The target is a CAAX protease from Actinomycetes.

Target sequence: MPFVPSQAQLEGWVSTDRLSKYAAAPEDTVALYMWNAELTGAFFELIGHVEVLLRNVVHAQLAPHSTHGAWYDDPYYRFNTRSQREIATAKGRAGRGGRQVTSGRVVAELTFGFWRYLLTSHHQSTVWPRVQAGFQGVPRHERSRQELETVVARVHDLRNRVAHHEPIFHTNVAQHFADLTFIAGYVDAQAPQWLWETSRVHALMVSRPGRP

Starting nanobody, numbered sequentially along the chain: EVQLVESGGGLVQPGGSLRLSCAASGFPFRMNIMYWVRQAPGKGLEWVSEIFPPGSITKYPQSVRGRFTISRDNAKNTLYLQMNSLRPEDTAVYYCAKNVPVPGPDLREEDLGVRGQGTLVTVSS

Backbone model:
Amino acid sequence: MPFVPSQAQLEGWVSTDRLSKYAAAPEDTVALYMWNAELTGAFFELIGHVEVLLRNVVHAQLAPHSTHGAWYDDPYYRFNTRSQREIATAKGRAGRGGRQVTSGRVVAELTFGFWRYLLTSHHQSTVWPRVQAGFQGVPRHERSRQELETVVARVHDLRNRVAHHEPIFHTNVAQHFADLTFIAGYVDAQAPQWLWETSRVHALMVSRPGRP
Amino acid sequence: EVQLVESGGGLVQPGGSLRLSCAASGFPFRMNIMYWVRQAPGKGLEWVSEIFPPGSITKYPQSVRGRFTISRDNAKNTLYLQMNSLRPEDTAVYYCAKNVPVPGPDLREEDLGVRGQGTLVTVSS
Repeated sequence: MPFVPSQAQLEGWVSTDRLSKYAAAPEDTVALYMWNAELTGAFFELIGHVEVLLRNVVHAQLAPHSTHGAWYDDPYYRFNTRSQREIATAKGRAGRGGRQVTSGRVVAELTFGFWRYLLTSHHQSTVWPRVQAGFQGVPRHERSRQELETVVARVHDLRNRVAHHEPIFHTNVAQHFADLTFIAGYVDAQAPQWLWETSRVHALMVSRPGRP
Repeated sequence: EVQLVESGGGLVQPGGSLRLSCAASGFPFRMNIMYWVRQAPGKGLEWVSEIFPPGSITKYPQSVRGRFTISRDNAKNTLYLQMNSLRPEDTAVYYCAKNVPVPGPDLREEDLGVRGQGTLVTVSS
């Protein structure tokens, strides 16, 4: 049986302030805190899958169009200052320990926020025309940059909440899952089913601590 | 504003068929997982069917598998449930919903996200 701390022990470890949102809910505080941690981990896994799917499609579609180097160095895209700093940081991380800086390594170091910015209206005339063919889970006439950007922005917010250890038990968990399957479905029609079948989110929703 | 409007319910004899429709608006319907759920008189919510975008992947509980078929028309933002070989235990109010994961034994109203007002299906002699 796993060890379960008392509420007093948990307060001492994570602070009264952090625990207060769980203590205000009708469910058992320690159980809800632990359940939220498991749910957060399950979503972090799904967000990782979706990021990799999105990253790989965008990279594969952009790479052929830059003949003198990597697409992230191509002035055609007119990356803003924030994006340029993210690219520079990614290059630094890719070369850590004296490793050869390859485009695959740089791309792997770019953040979720970077991939979101490639889908904004700033890039709609340069990036979208080149990447939309990679979204083969959606017929061409149903592809919408604006719709995809909207959902990617919501997932970006969820990802940030998860990364900052903010609770999600009180948010629309079903919508979070639907947003992830929406993005995955753009990449491949079977990806949503894969996420659903491998995810712990469904089982965790069933096991949510009881309310009084 | 998200809206889901069900129709097509009615009185039918056992063994009969009905086709339910759900008109959707206010969200990108074609990219959402869509659901049918039902609530029999005096009972809790029961998941009935699930369809992934764009529409080729469908899921059913054992109680309706082989009898019910979920489908969608993404151009018309409309969800369908074809119900065949109806039984008295299928009597319920049927709801169209978005953002419902596959329910366990304790499906709650807050787990539905957004749902419509429902359409009544009565199966009786």

All structures and binding outcomes here are computed predictions, not experimental measurements.

## Mutant 1

The binder's CDR2 receives aspartate in place of Glu50 and serine in place of Phe52. Neither original residue has assignable contacts, because the starting design is not reliably placed on the target. The mutant is inferior by the score and is set aside. Its placement is also uncertain, so contacts cannot explain the result.

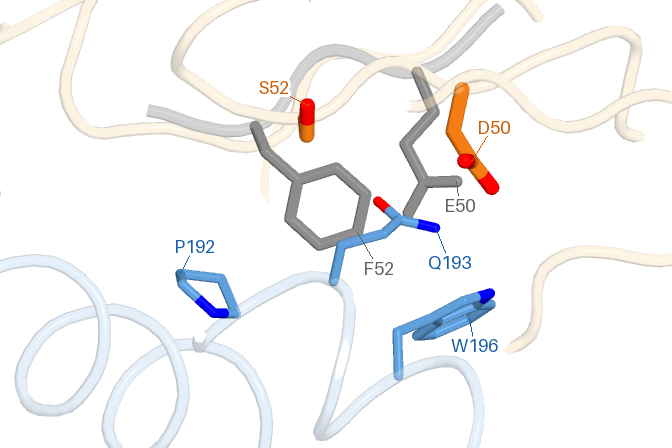
Aspartate in place of Glu50 and serine in place of Phe52, with old side chains gray, new ones orange, and target Pro192, Gln193 and Trp196 blue. Throughout, dashed lines are the polar contacts of just the one model drawn; some don't hold up in repeat predictions, and the text doesn't count them.

## Mutant 2

Aspartate in place of Glu50 is tested alone on the starting design. The score is essentially unchanged, and the start remains the incumbent. No dependable pose emerges, but the comparison suggests that losing Phe52 accounts for the previous decline.

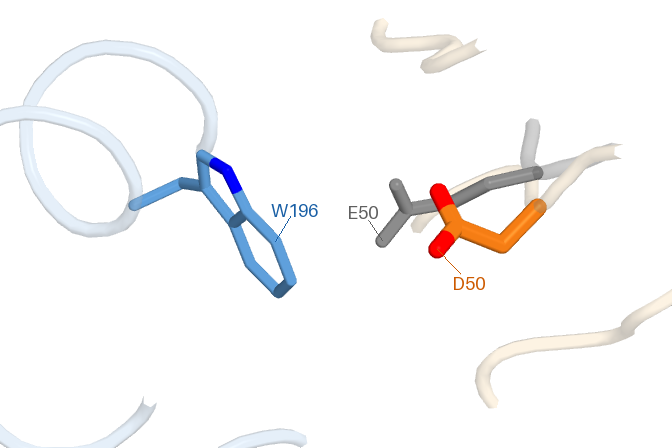
Aspartate in place of Glu50, with target Trp196.

## Mutant 3

CDR3 takes asparagine in place of Arg108, whose contacts in the incumbent are undefined. By the model, this mutant is less likely to bind. With neither design convincingly docked, the cause is unresolved.

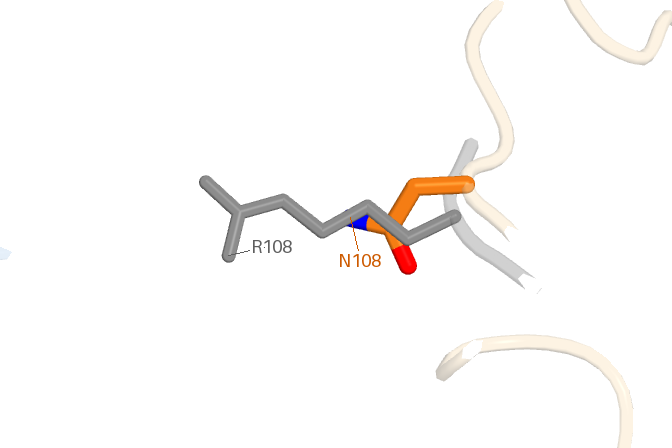
Asparagine in place of Arg108, with the old binder overlaid on the new pose and no target residue near enough to draw.

## Mutant 4

The still unplaced starting design receives glutamine in place of Met31 in CDR1 and leucine in place of Pro101 in CDR3. The modelled interface improves greatly, and this mutant becomes the incumbent.

A defined pose now appears. Gln31 lies against target Glu147, Val151 and Phe182, hydrogen-bonds to Arg154 and makes a backbone hydrogen bond to Gln175. Binder Leu101 meets target Ala174 and Met205. A neutral amide plausibly suits the partly charged site, and leucine the nonpolar one, but their contributions cannot be separated.

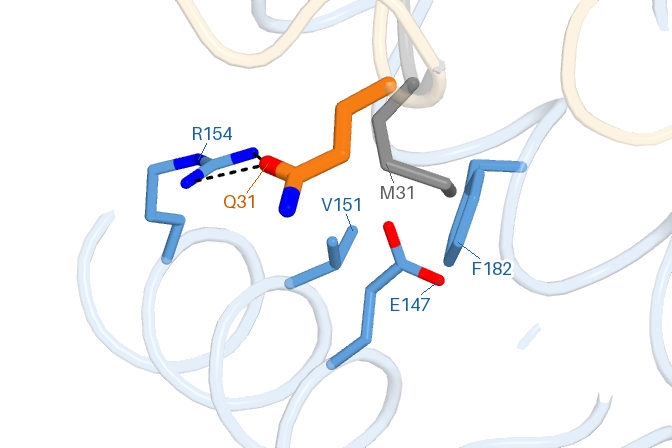
Glutamine in place of Met31, with the old binder overlaid on the new pose beside target Glu147, Val151, Arg154 and Phe182.

## Mutant 5

CDR1 takes threonine in place of Ile33, which rests on target Phe177 and Ala178. The mutant is far inferior by the score. Thr33 only grazes target Ala174, Gln175 and Ala178, and the binder shifts, losing Phe52's contact with target Thr181 and the packing of Leu101 and Val102 on target Met205. Threonine is probably too small and polar for this hydrophobic patch of helix.

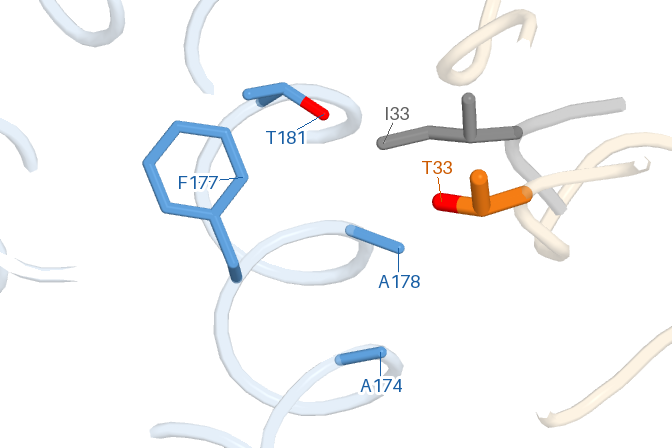
Threonine in place of Ile33, with target Ala174, Phe177, Ala178 and Thr181.

## Mutant 6

This mutant has methionine in place of Asn99, a CDR3 residue in light contact with target Asn172, Ala174 and Gln175. It is expected to be a much weaker binder. Met99 finds no consistent partner, and in the altered pose binder Ile33 leaves target Phe177 while Leu101 leaves target Met205. The short, polar asparagine may support the loop's shape or fit where a longer chain cannot.

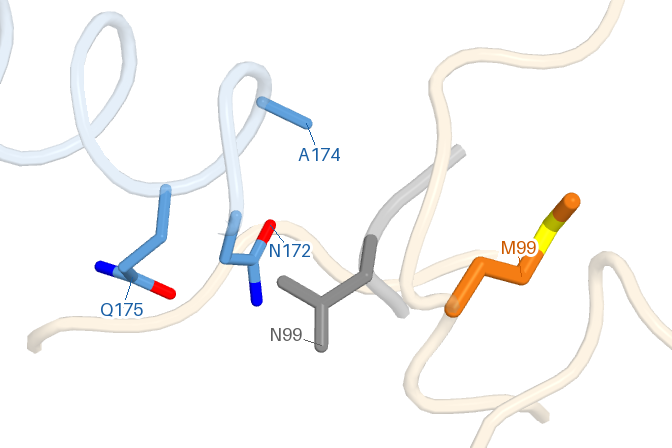
Methionine in place of Asn99, with target Asn172, Ala174 and Gln175.

## Mutant 7

CDR3 receives glutamine in place of Asn99 and tryptophan in place of Asp111. The asparagine skims target Asn172, Ala174 and Gln175, and the aspartate forms a salt bridge with target Arg211. The modelled interface deteriorates sharply. Gln99 packs against target Asn172, but Trp111 makes no lasting contact and the pose moves. The lost charge pair, the longer side chain at 99, or both could be responsible.

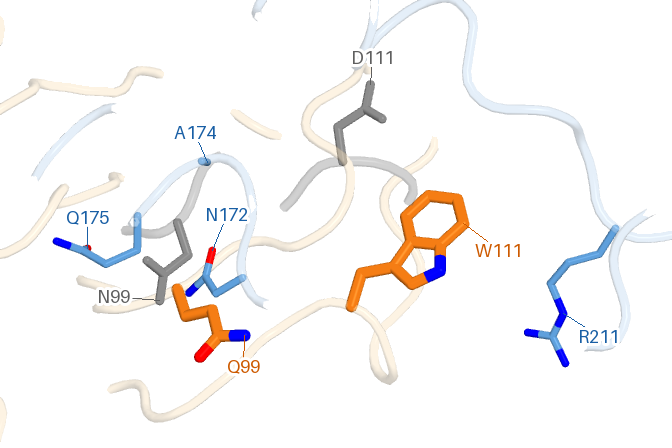
Glutamine in place of Asn99 and tryptophan in place of Asp111, with target Asn172, Ala174, Gln175 and Arg211.

## Mutant 8

The substitutions are glutamine in place of Arg108 and tyrosine in place of Glu110, both in CDR3. Arg108 lies against target Arg211 despite their like charges and hydrogen-bonds to the backbone of target Pro212, a residue that binder Glu110 brushes. The model rates the mutant less likely to bind. Both new residues make only marginal contact. Losing arginine's reach and hydrogen bond may outweigh any relief from repulsion, although the tyrosine could also contribute.

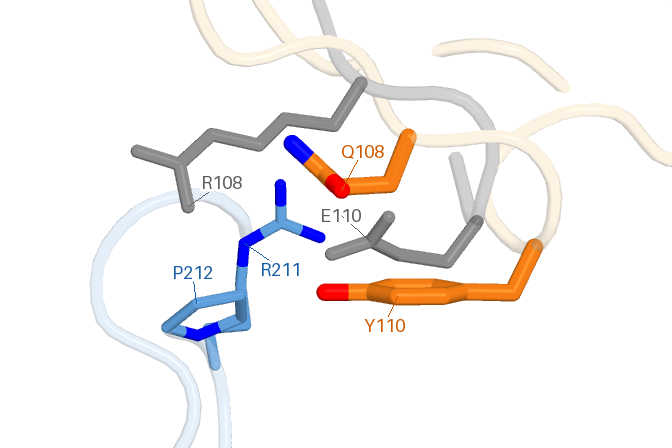
Glutamine in place of Arg108 and tyrosine in place of Glu110, with target Arg211 and Pro212.

## Mutant 9

CDR1 takes aspartate in place of Gln31, which contacts target Glu147, Val151, Arg154, Gln175 and Phe182. The score is far inferior, and the binder can no longer be placed reliably. Although aspartate could in principle pair with Arg154, a short, charged side chain may be poorly tolerated beside Glu147 and the nonpolar residues.

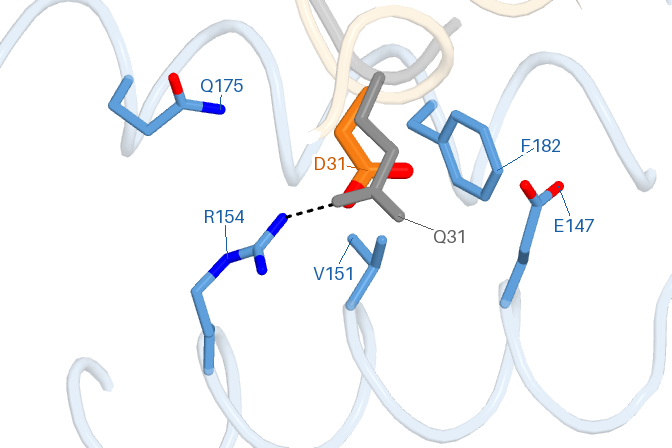
Aspartate in place of Gln31, with target Glu147, Val151, Arg154, Gln175 and Phe182.

## Mutant 10

CDR3 carries isoleucine in place of Leu101, which sits against target Ala174 and Met205. A weaker binder is expected. Ile101 keeps those partners and adds target Val173, Val201 and His202, while binder Val102 loses target Arg211. The broader contact does not explain the decline; branching nearer the backbone may disturb the loop.

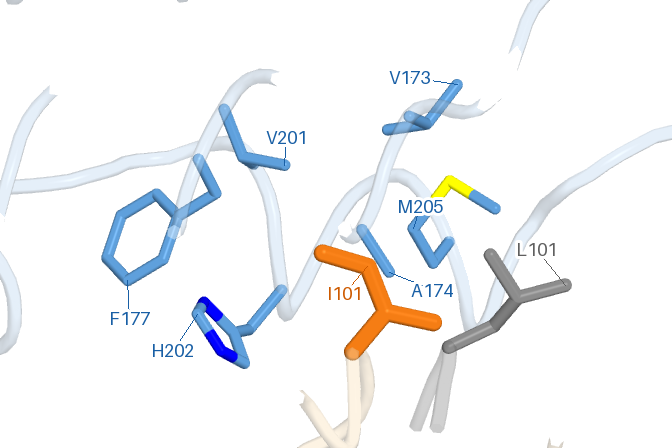
Isoleucine in place of Leu101, with target Val173, Ala174, Phe177, Val201, His202 and Met205.

## Mutant 11

This mutant combines arginine in place of Gln31 with isoleucine in place of Val102. The glutamine occupies the site beside target Arg154, and the CDR3 valine touches target Met205, Val206 and Arg211. By the model, binding is much less likely. The pose changes, with Arg31 lying against target Val138, Phe182 and Tyr186, and Ile102 no longer reaching target Arg211. Arginine may be too long, and repelled by Arg154, but neither substitution is isolated.

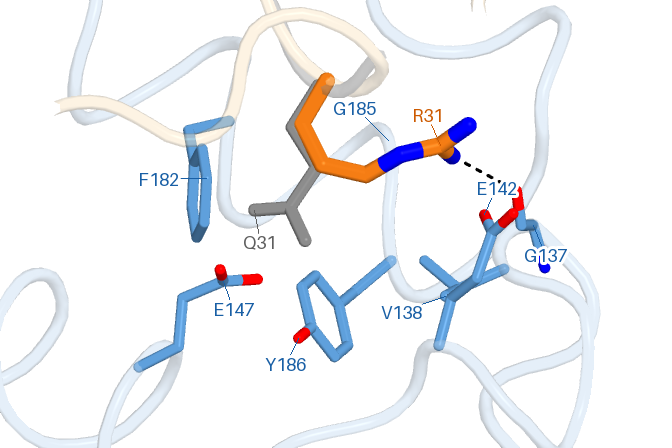
Arginine in place of Gln31, with the old binder overlaid on the new pose near target Val138, Glu142, Glu147, Phe182 and Tyr186.

## Mutant 12

CDR1 receives tyrosine in place of Ile33, the partner of target Phe177 and Ala178. The modelled interface deteriorates. Tyr33 retains both, reaches target Trp196 and hydrogen-bonds to target Thr181. However, binder Phe52 loses Thr181 and binder Pro53 loses target Phe182, suggesting that the large ring gains contacts by crowding its neighbours.

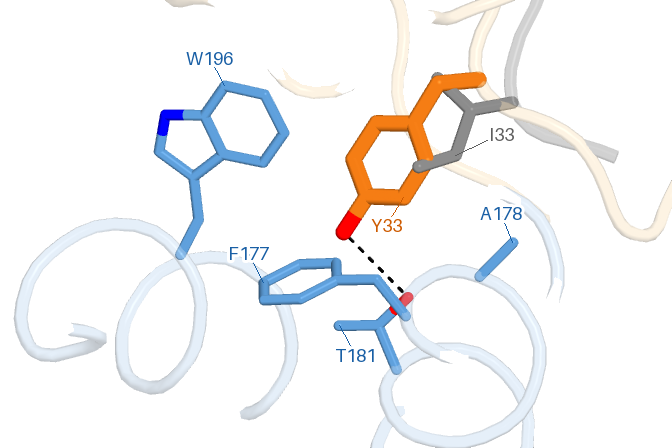
Tyrosine in place of Ile33, with target Phe177, Ala178, Thr181 and Trp196.

## Mutant 13

The substitution is serine in place of Gln31, which combines hydrogen bonding with packing against target Glu147, Val151 and Phe182. The mutant is predicted to be a far weaker binder. Ser31 preserves the hydrogen bonds to target Arg154 and Gln175 and still touches Phe182, but loses Glu147 and Val151 as the binder moves. Hydrogen bonding alone appears insufficient without glutamine's length.

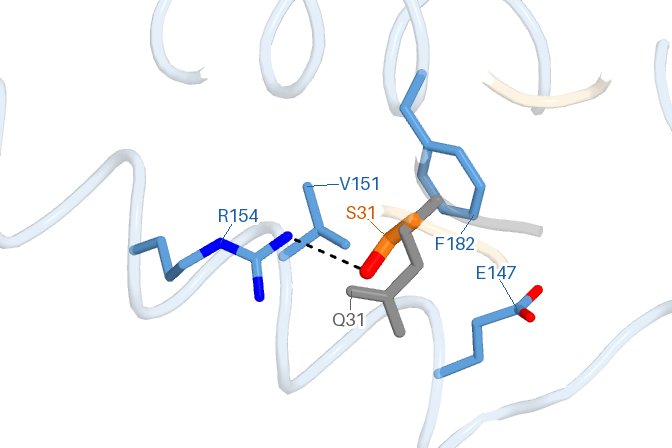
Serine in place of Gln31, with target Glu147, Val151, Arg154 and Phe182.

## Mutant 14

CDR3 takes asparagine in place of Lys98, which makes only glancing contact with target Gln175. The result is inferior by the score. Asn98 has no persistent partner, and the pose shifts, separating binder Ile33, Phe52 and Pro53 from target Phe177, Thr181 and Phe182, respectively. Lysine may therefore act indirectly, by supporting the base of the loop.

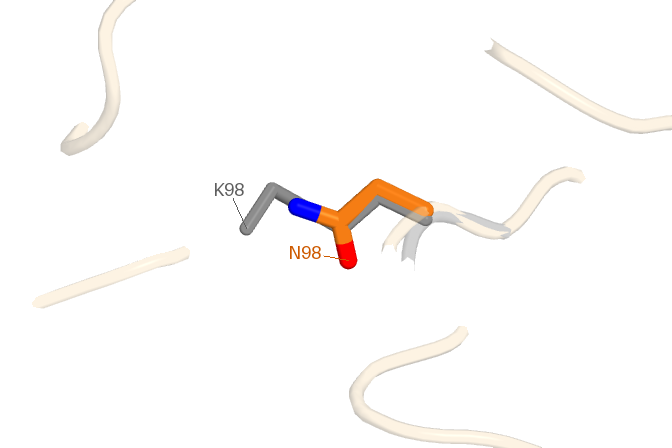
Asparagine in place of Lys98, with the old binder overlaid on the new pose and no target residue near enough to draw.

## Mutant 15

CDR2 receives leucine in place of Pro54, which just reaches target Val138. The mutant is far superior by the score and becomes the incumbent. Leu54 settles against target Phe182, Gly185 and Tyr186. Binder Arg30 gains a salt bridge with target Glu142, Phe52 meets target Pro192, and Ser56 hydrogen-bonds to the backbone of target Ala189, although Arg30 and Gln31 stop packing against target Glu147. Leucine probably covers an aromatic patch that proline cannot reach, with the glycine leaving room for it.

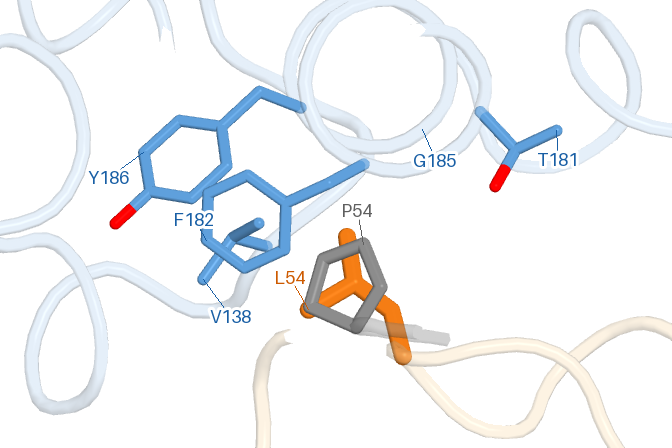
Leucine in place of Pro54, with target Val138, Thr181, Phe182, Gly185 and Tyr186.

## Final design

Mutant 15 ranks highest and is far superior to the start by the score, with a confidently predicted interface. It carries glutamine in place of Met31, leucine in place of Pro54 and leucine in place of Pro101.

Final sequence: EVQLVESGGGLVQPGGSLRLSCAASGFPFRQNIMYWVRQAPGKGLEWVSEIFPLGSITKYPQSVRGRFTISRDNAKNTLYLQMNSLRPEDTAVYYCAKNVLVPGPDLREEDLGVRGQGTLVTVSS

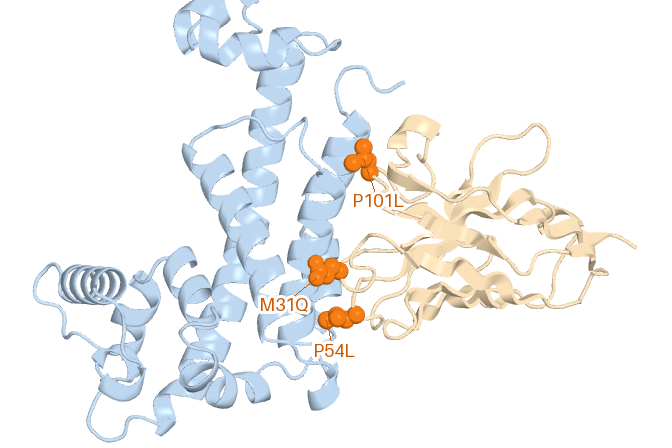
The final complex, with the target pale blue, the binder pale orange and side chains that differ from the start as orange spheres.

The predictions favor a binder that lays medium-sized aliphatic side chains on the target's helices: Ile33 on target Phe177 and Ala178, Leu54 on target Phe182, Gly185 and Tyr186, and Leu101 and Val102 around target Met205. The binder's aromatic Phe52 adds packing against target Thr181, Pro192 and Trp196. At binder position 31 they favor glutamine, which is neutral and long enough to pack while hydrogen-bonding to target Arg154. Salt bridges complete the modelled interface, from binder Arg30 to target Glu142 and Glu147 and from binder Asp111 to target Arg211.

In the binder, the predictions disfavor short or charged residues at 31, small polar or bulky aromatic ones at 33, longer ones at 99 and isoleucine at 101. They also favor retaining Lys98 and Arg108. Added contacts are no guarantee of a better score when neighbouring residues lose theirs.